Side-chain changes in a minibinder against a HAMP domain-containing protein

The target was a HAMP domain-containing protein from a Magnetococcales bacterium, possibly a single domain of it.

Target sequence: MASIAKLVAMESILEQMTGELVLDVQSGRMGVSEELMQSLEALVDATRKIQIVRENMEASAGVTAGQEESEAEEPLYRFRLAS

Starting binder sequence: MNEEERERERRRLLREARLLVLEALRIILRVIRRGGISEEEREAMSEIMRRIRRLIRRFPEEDPEDPEAISLYNLMKPMLRRFEEFLR

Here is the predicted structure of the unmutated complex.
């Protein structure tokens, strides 16, 4: 799906850029400001939200249909057909 | 059947790895704000590190064609090194 691929790309970019900046701040390579901290916190939160949206779209498209509905990861005892 | 099961497991592992990375980043940001790490945060980071190490062992480098897995793997390895330094 083109929309799912766009979300995956966005998620990857955010993870990489945000992760690098967090690590730069943690190591002292980059200075700390309140605006930067708030920005990094917001970016982590946004990345998680994009991830949730992508996962929901994948579930709707049938990419992982049936496997996410049991948190116990139990195999379906009944084969599901298109209803 | 085994191919479908392997693909499902790989996607599950990737999902878990992404969650763990974000959780670790949140903890680091909290510690930066406070200027120190609590015992609770230390325990949480240690558990996250243990789980990431297990996931990295299950992401074999022999399948480098998946850009998502490559990107996440390249993020996780340096983060583990940083997490170890952070906990010292």
């Amino acid at each position: 799906m083109a929309s799912i691929a766009k979300l995956v790309a966005m998620e990857s970019i955010l993870e990489q850029m945000t992760g690098e900046l967090v690590l730069d701040v943690q190591s002292g390579r980059m200075g700390v400001s309140e605006e930067l901290m708030q920005s990094l916190e917001a970016l982590v939160d946004a990345t998680r939200k994009i991830q949730i949206v992508r996962e929901n779209m994948e579930a709707s498209a049938g990419v992982t249909a049936g496997q996410e509905e049991s948190e116990a990861e139990e195999p379906l005892y009944r084969f599901r057909l298109a209803s | 059947m085994n191919e479908e099961e392997r693909e499902r497991e790989r996607r599950r592992l990737l999902r878990e790895a992404r969650l763990l990375v974000l959780e670790a980043l949140r903890i680091i940001l909290r510690v930066i704000r406070r200027g120190g790490i609590s015992e609770e945060e230390r325990e949480a980071m240690s558990e996250i590190m243990r789980r990431i190490r297990r996931l990295i062992r299950r992401f074999p480098e022999e399948d480098p064609e998946d850009p998502e897995a490559i990107s996440l793997y390249n993020l996780m390895k340096p983060m583990l090194r940083r997490f170890e330094e952070f906990l010292r």

All structures and binding effects described here are computed estimates that await experimental confirmation.

(1) In this binder, L29T with R82Q greatly reduced predicted binding relative to the starting design, the initial baseline. L29, on the binder's first helix, had rested against target V22, M37, L40 and E41, but threonine reached only L40 and E41. On the third helix, Q82 kept arginine's contact with target L23 and added Q26. A shorter, more polar residue at 29 plausibly covered the hydrophobic patch less well, although the two changes were not separated.

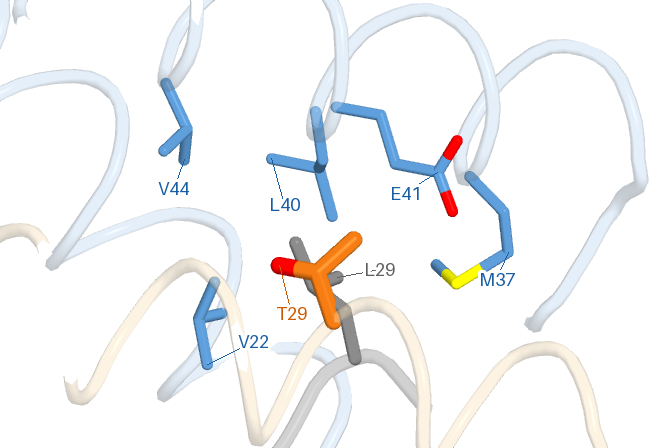
L29T beside target V22, M37, L40, E41 and V44, with the old side chain in gray, the new one in orange and target residues in blue. Throughout, dashed lines are the polar contacts of just the one model drawn; some don't hold up in repeat predictions, and the text doesn't count them.

(2) Computationally, the mutant carrying R11Y, L29E, R82S and F86T bound very unfavorably compared with the baseline. It could not be placed reliably on the target, so its contacts were unknown. Glutamate at 29 would bring a negative charge to a largely nonpolar patch beside target E41, a likely penalty. The smaller residues at 82 and 86 might also have lost touch with target L23 and Q26.

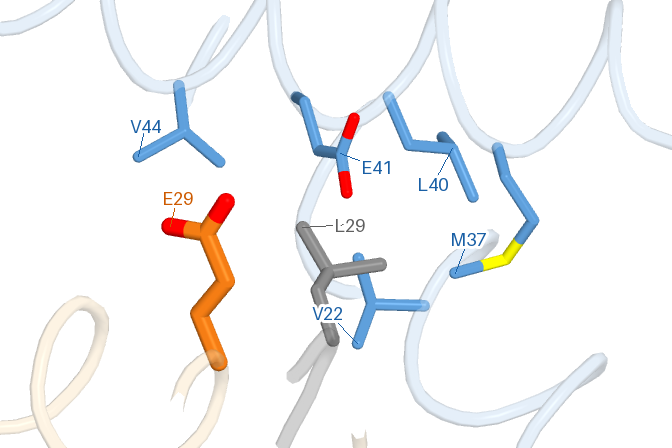
L29E laid onto the earlier design's pose, with target V22, M37, L40, E41 and V44.

(3) The mutant with L29P and S71V was flagged as probably far looser than the baseline. No dependable model of its complex emerged. Binder S71 had made no lasting contact, which made position 29 the likelier cause: proline lacks both leucine's reach and the backbone amide hydrogen that a regular helix requires.

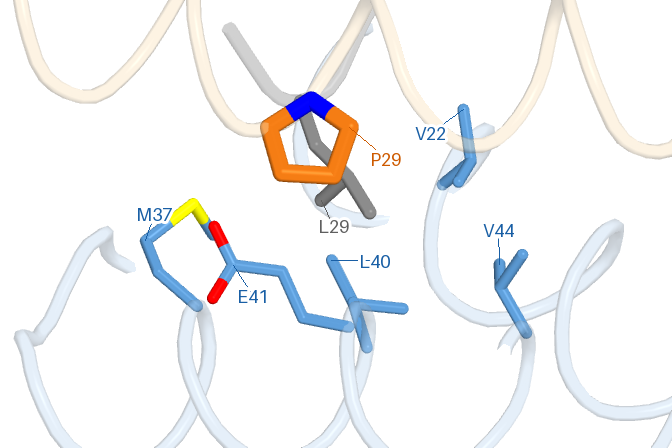
L29P with target V22, M37, L40, E41 and V44.

(4) With R12E and R15K, the binder's engagement with the target likely remained steady, and the baseline was retained. Binder position 12 stayed clear of the target with either residue. K15 still lay against target E55 but lacked the salt bridge made by arginine, suggesting that this ion pair contributed little.

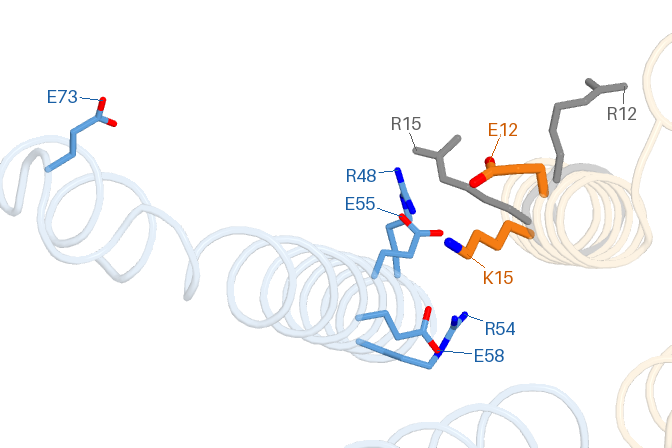
R15K and R12E with target R48, R54, E55, E58 and E73.

(5) L22M together with R26L made predicted binding much weaker. The mutant's position on the target was uncertain. In the baseline, binder L22 had fitted against target V44, T47 and R48, while R26 touched V44 and paired with D45. The more flexible methionine may have fitted less snugly, and leucine at 26 could not form a salt bridge; either might have mattered.

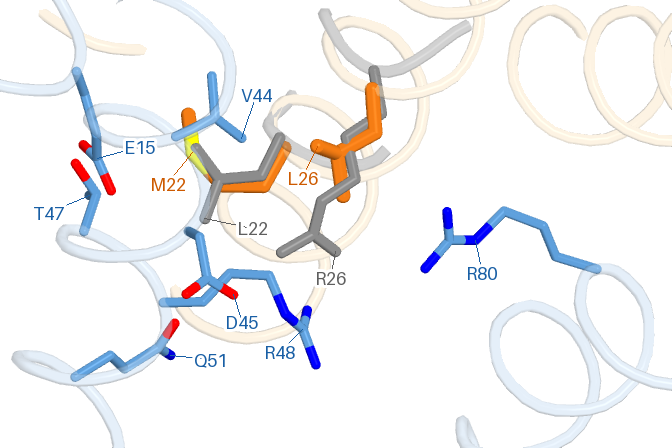
L22M and R26L with target residues including V44, D45, T47, R48 and Q51.

(6) In this binder, P78K boosted predicted binding, and the mutant became the baseline. Proline, on the third helix, had made no consistent contact, whereas lysine lay along target E20 and L23 and formed a salt bridge with E20. Its hydrocarbon stem and charged tip suited these neighbors, and removing proline may also have steadied the helix. Elsewhere, binder R11 met target T64 and binder E68 met S12, while binder R26 lost its bridge to D45.

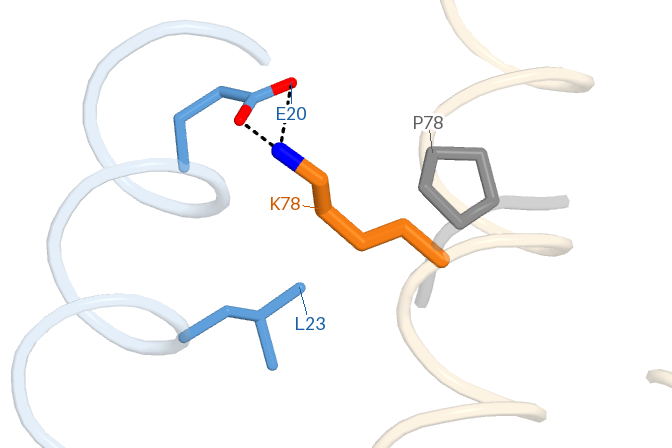
P78K with target E20 and L23.

(7) In the calculations, the mutant carrying R26Y, E40D, E41Q and E68D bound unfavorably compared with the baseline. Y26 kept the contact with target V44 and added target R78, and D68 gained a hydrogen bond to target S12. Binder positions 40 and 41, on the second helix, remained outside the interface. Binder R11 left target T64, while R8 reached G66. These contacts did not clearly explain the decline, though removing a positive charge near target D45 may have contributed.

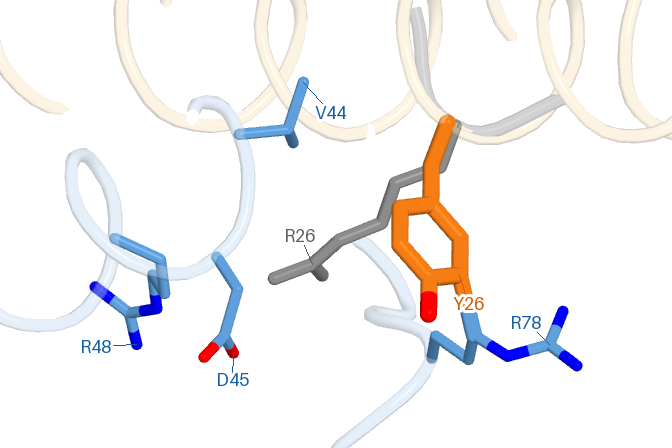
R26Y with target V44, D45, R48 and R78.

(8) The combination of L22V, I27V, R51K and R82K was probably far looser than the baseline. The binder shifted, and V22 only grazed target T47 and R48, where leucine had been well seated. Binder positions 27 and 51 stayed off the target. K82 rested on target L23, whereas arginine had stood near the like-charged R29. Binder R26 regained its bridge to target D45, but R15 lost its bridge to E55. Shortening residue 22 was a plausible cause, though it was not tested alone.

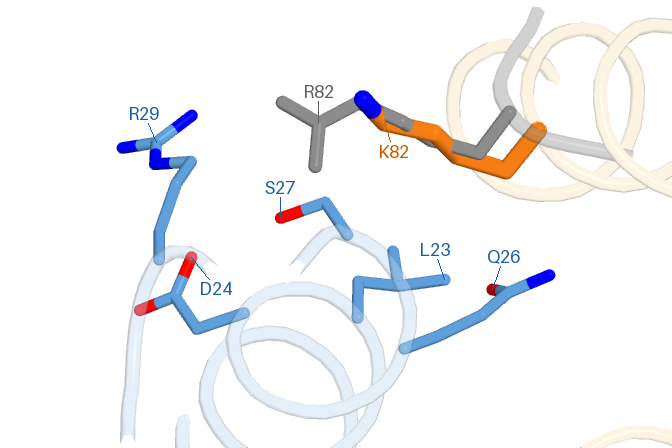
R82K with target L23, D24, Q26, S27 and R29.

(9) With L29V, engagement with the target likely faded. Valine still touched target V22, M37 and E41 but fell short of L40, and binder L25 lost contact with target V44. Because this change was made alone and preserved nonpolar character, it suggested that position 29 needed leucine's length and shape as well as its hydrophobicity.

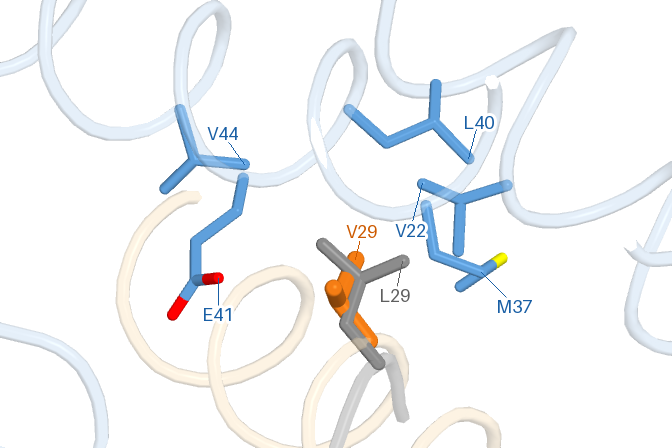
L29V with target V22, M37, L40, E41 and V44.

(10) M79P with F86W made binding much weaker in the prediction. Binder M79 had leaned on target L23, but proline merely brushed that area, and tryptophan at 86 was as marginal against target Q26 as phenylalanine had been. Contacts with target T64, E55 and S12 also loosened or vanished. Proline may have both removed a hydrophobic contact and distorted the third helix.

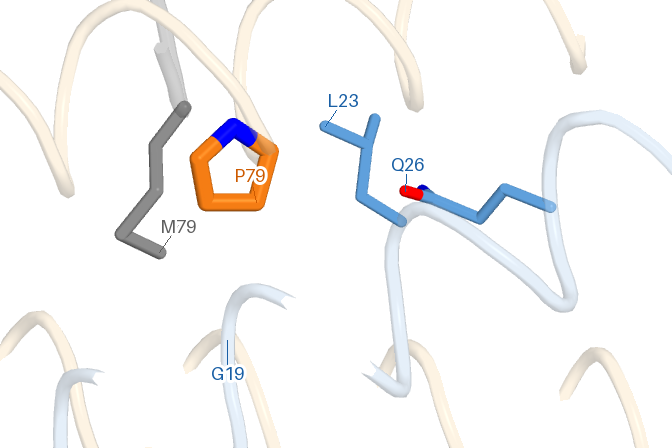
M79P with target G19, L23 and Q26.

(11) In this binder, I28H reduced predicted binding. Histidine met the same target residues as isoleucine, V22 and Q26, but the binder moved, and its I32, R33 and E68 no longer rested against target Q26, E41 and S12, respectively. A flat, polar ring appeared to suit this surface less well than a branched aliphatic side chain.

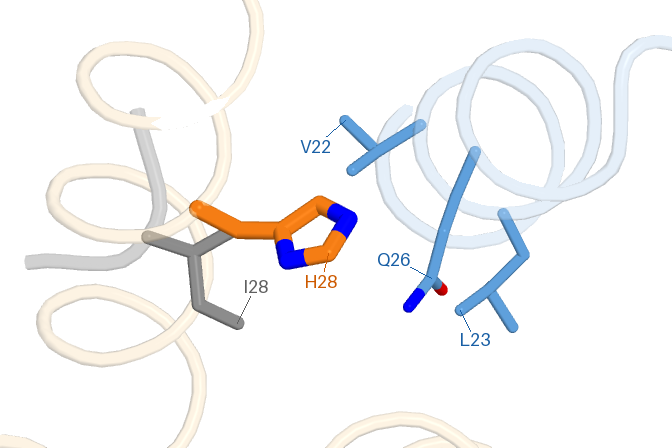
I28H with target V22, L23 and Q26.

(12) Computationally, the mutant carrying R11A, L55V, E65D and F86Q bound favorably compared with the baseline, and all four changes were carried forward. Q86 formed a hydrogen bond with target Q26, which phenylalanine had only skimmed. A11 gave up the contact with target T64, and binder positions 55 and 65 remained away from the interface. Binder A44 and L75 gained contacts with target F79 and E15, respectively. The new polar pairing was a possible reason, but no single change could be credited.

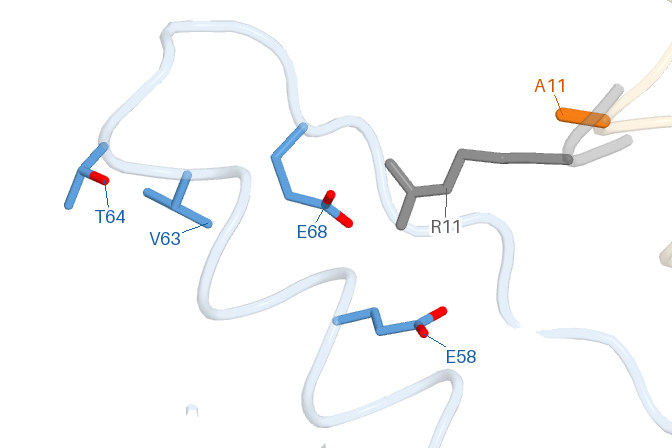
R11A with target E58, V63, T64 and E68.

(13) The mutant with R12E and L19R was flagged as probably tighter than the baseline, which it replaced. Binder L19 had lain against target R48; arginine instead formed a salt bridge with target E55. Binder R18 gained a backbone hydrogen bond with target Q51, while the contact with F79 lapsed. Since E12 made no lasting contact and had appeared in the neutral fourth mutant, L19R was the likelier contributor, although it was never isolated.

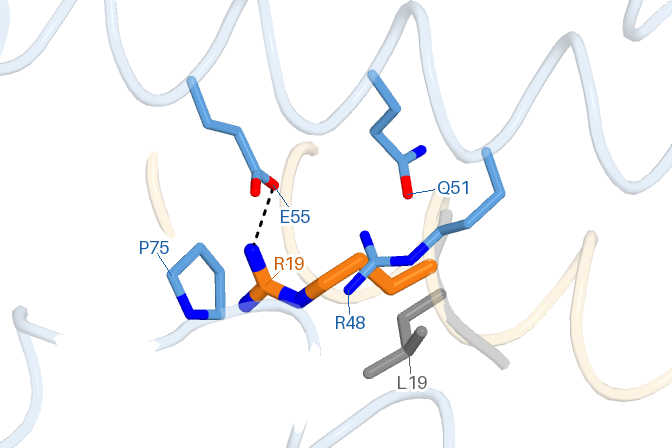
L19R with target R48, Q51, E55 and P75.

(14) With E23Q, L29N, I32F and L72F, engagement with the target likely faded sharply. No credible bound arrangement was found. Binder E23 and L72 had been peripheral, whereas L29 and I32 had together covered target V22, V25, Q26, M37 and L40. Polar asparagine would suit that surface poorly, in keeping with the earlier replacements of L29, and phenylalanine may have crowded it.

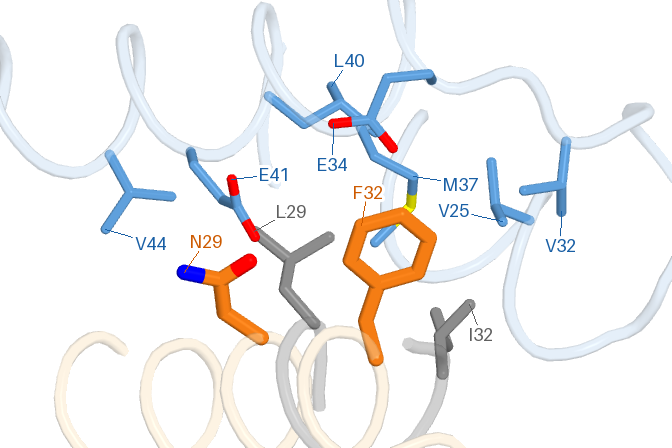
I32F and L29N laid onto the earlier design's pose, with target residues including V25, M37, L40 and E41.

(15) R15S with L75A made the expected binding much weaker. Binder R15 had by then stood near the like-charged target R54, and serine made only glancing contact there. L75 had covered target E15 and G19, which alanine did not reach. The binder shifted, and its R18 exchanged the salt bridge with target E15 for one with E11 and lost the hydrogen bond with Q51. Losing leucine's bulk may have unseated the third helix, but a role for R15S could not be excluded.

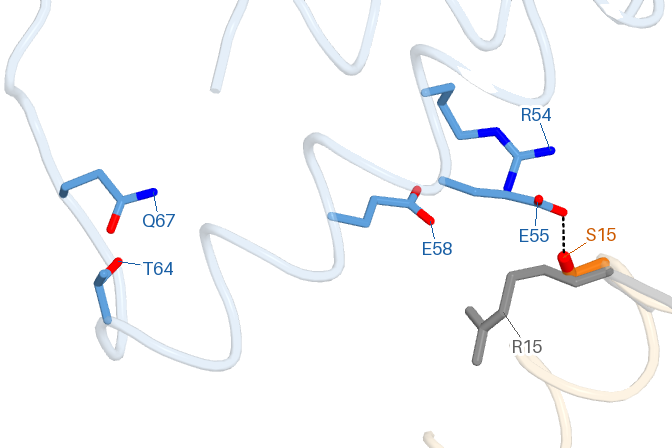
R15S with target R54, E55, E58, T64 and Q67.

(16) In this binder, R15I with I32G greatly reduced predicted binding. I15 scarcely reached target E55. Binder I32 had nestled against target V25, Q26 and M37, but glycine kept only a faint contact with M37, and the binder was displaced. Glycine probably left this patch uncovered and weakened the helix. However, this mutant and the previous one both removed the positive charge at 15, which might also have mattered.

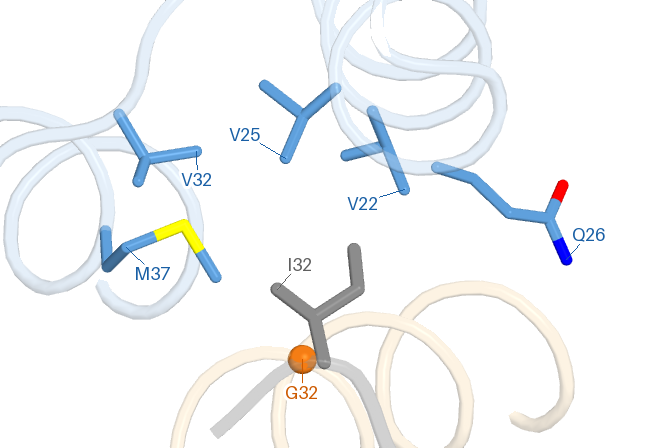
I32G with target V22, V25, Q26, V32 and M37.

(17) By computation, the mutant carrying E12Q, R18K, I28K and R33E bound very unfavorably compared with the baseline. Its placement could not be determined reliably. Binder R33 had formed salt bridges with target E34 and E41, which glutamate would be expected to repel. K28 would bring a charge against target V22, and K18 might not reproduce arginine's interactions with target E15 and Q51. Position 12 had been outside the interface, but any of the others could have been responsible.

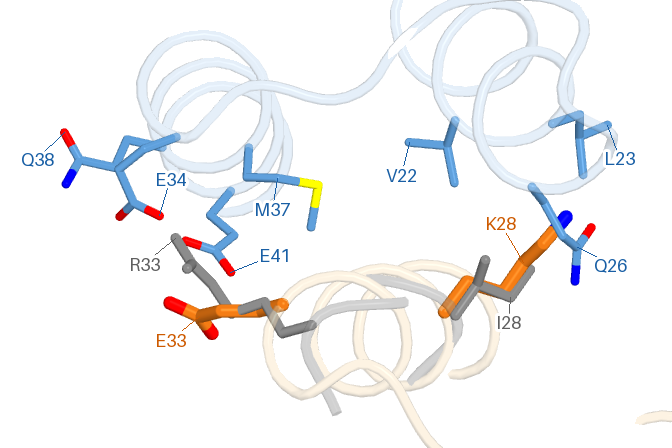
R33E and I28K laid onto the earlier design's pose, with target residues including V22, Q26, E34, M37 and E41.

(18) The mutant with V21I and L25K was probably far looser than the baseline. It, too, yielded no trustworthy complex. Binder V21 had sat at the margin of target E15, while L25 lay against target G19 and V22. Burying a lysine charge on that nonpolar surface seemed a more likely penalty than the modest enlargement at 21.

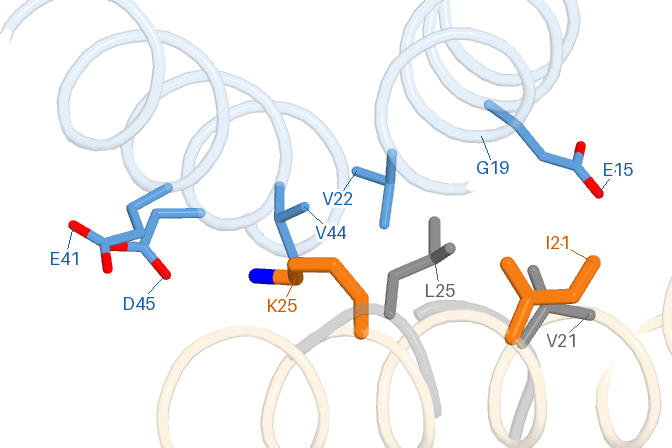
L25K and V21I laid onto the earlier design's pose, with target residues including E15, G19, V22 and V44.

(19) With R26I, engagement with the target likely faded. Isoleucine touched target V44 but gave up arginine's salt bridge with D45, and binder E68 lost contact with target V8. Mutants with leucine or tyrosine at 26 had also fared worse, consistent with a preference for positive charge here, even though the bridge was absent from some baselines.

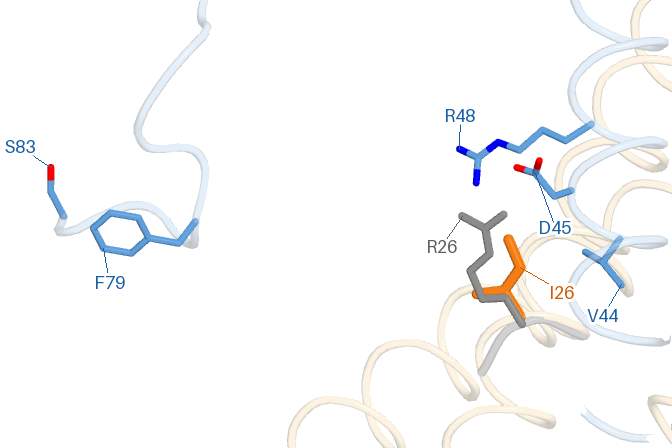
R26I with target V44, D45, R48, F79 and S83.

The best design overall was the thirteenth mutant, which carried R11A, R12E, L19R, L55V, E65D, P78K and F86Q. It was predicted to bind far better than the starting design, with a confidently modelled interface.

Final binder sequence: MNEEERERERAELLREARRLVLEALRIILRVIRRGGISEEEREAMSEIMRRIRRVIRRFPEEDPDDPEAISLYNLMKKMLRRFEEQLR

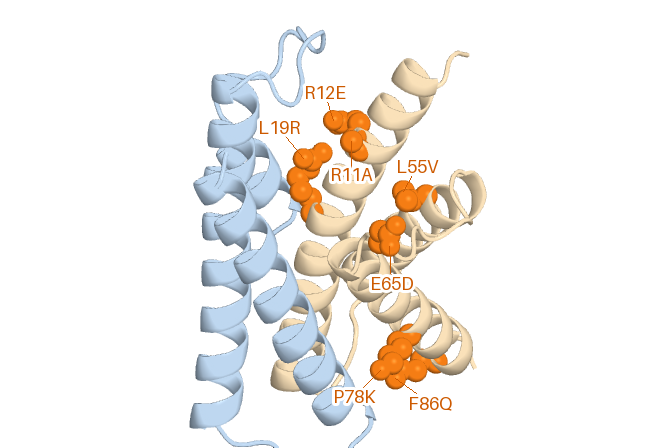
The whole final complex, with the target in pale blue, the binder in pale orange and side chains that differ from the start as orange spheres.

The predictions favored a row of aliphatic side chains on the binder's first helix: L22 against target T47 and R48, L25 against G19 and V22, I28 against V22 and Q26, L29 against V22, M37, L40 and E41, and I32 against V25, Q26 and M37. On the third helix, L75 covered target E15 and G19, and M79 covered L23. Single changes supported L29 and I28 directly; the case for the others rested on combined changes.

Around this core, the predictions favored long, basic side chains facing the target's acids: binder R18 with E15, R19 with E55, R26 with D45, R33 with E34 and E41, and K78 with E20. Of these, K78 and R26 were supported by single changes. Glutamine at binder position 86 was compatible with improved predicted binding, although its hydrogen bond did not persist in the final model. The features to avoid, on these predictions, were shortened, polar or charged residues in the hydrophobic row, proline or glycine within the contacting helices, and loss or reversal of the positive charges facing the target's acidic residues.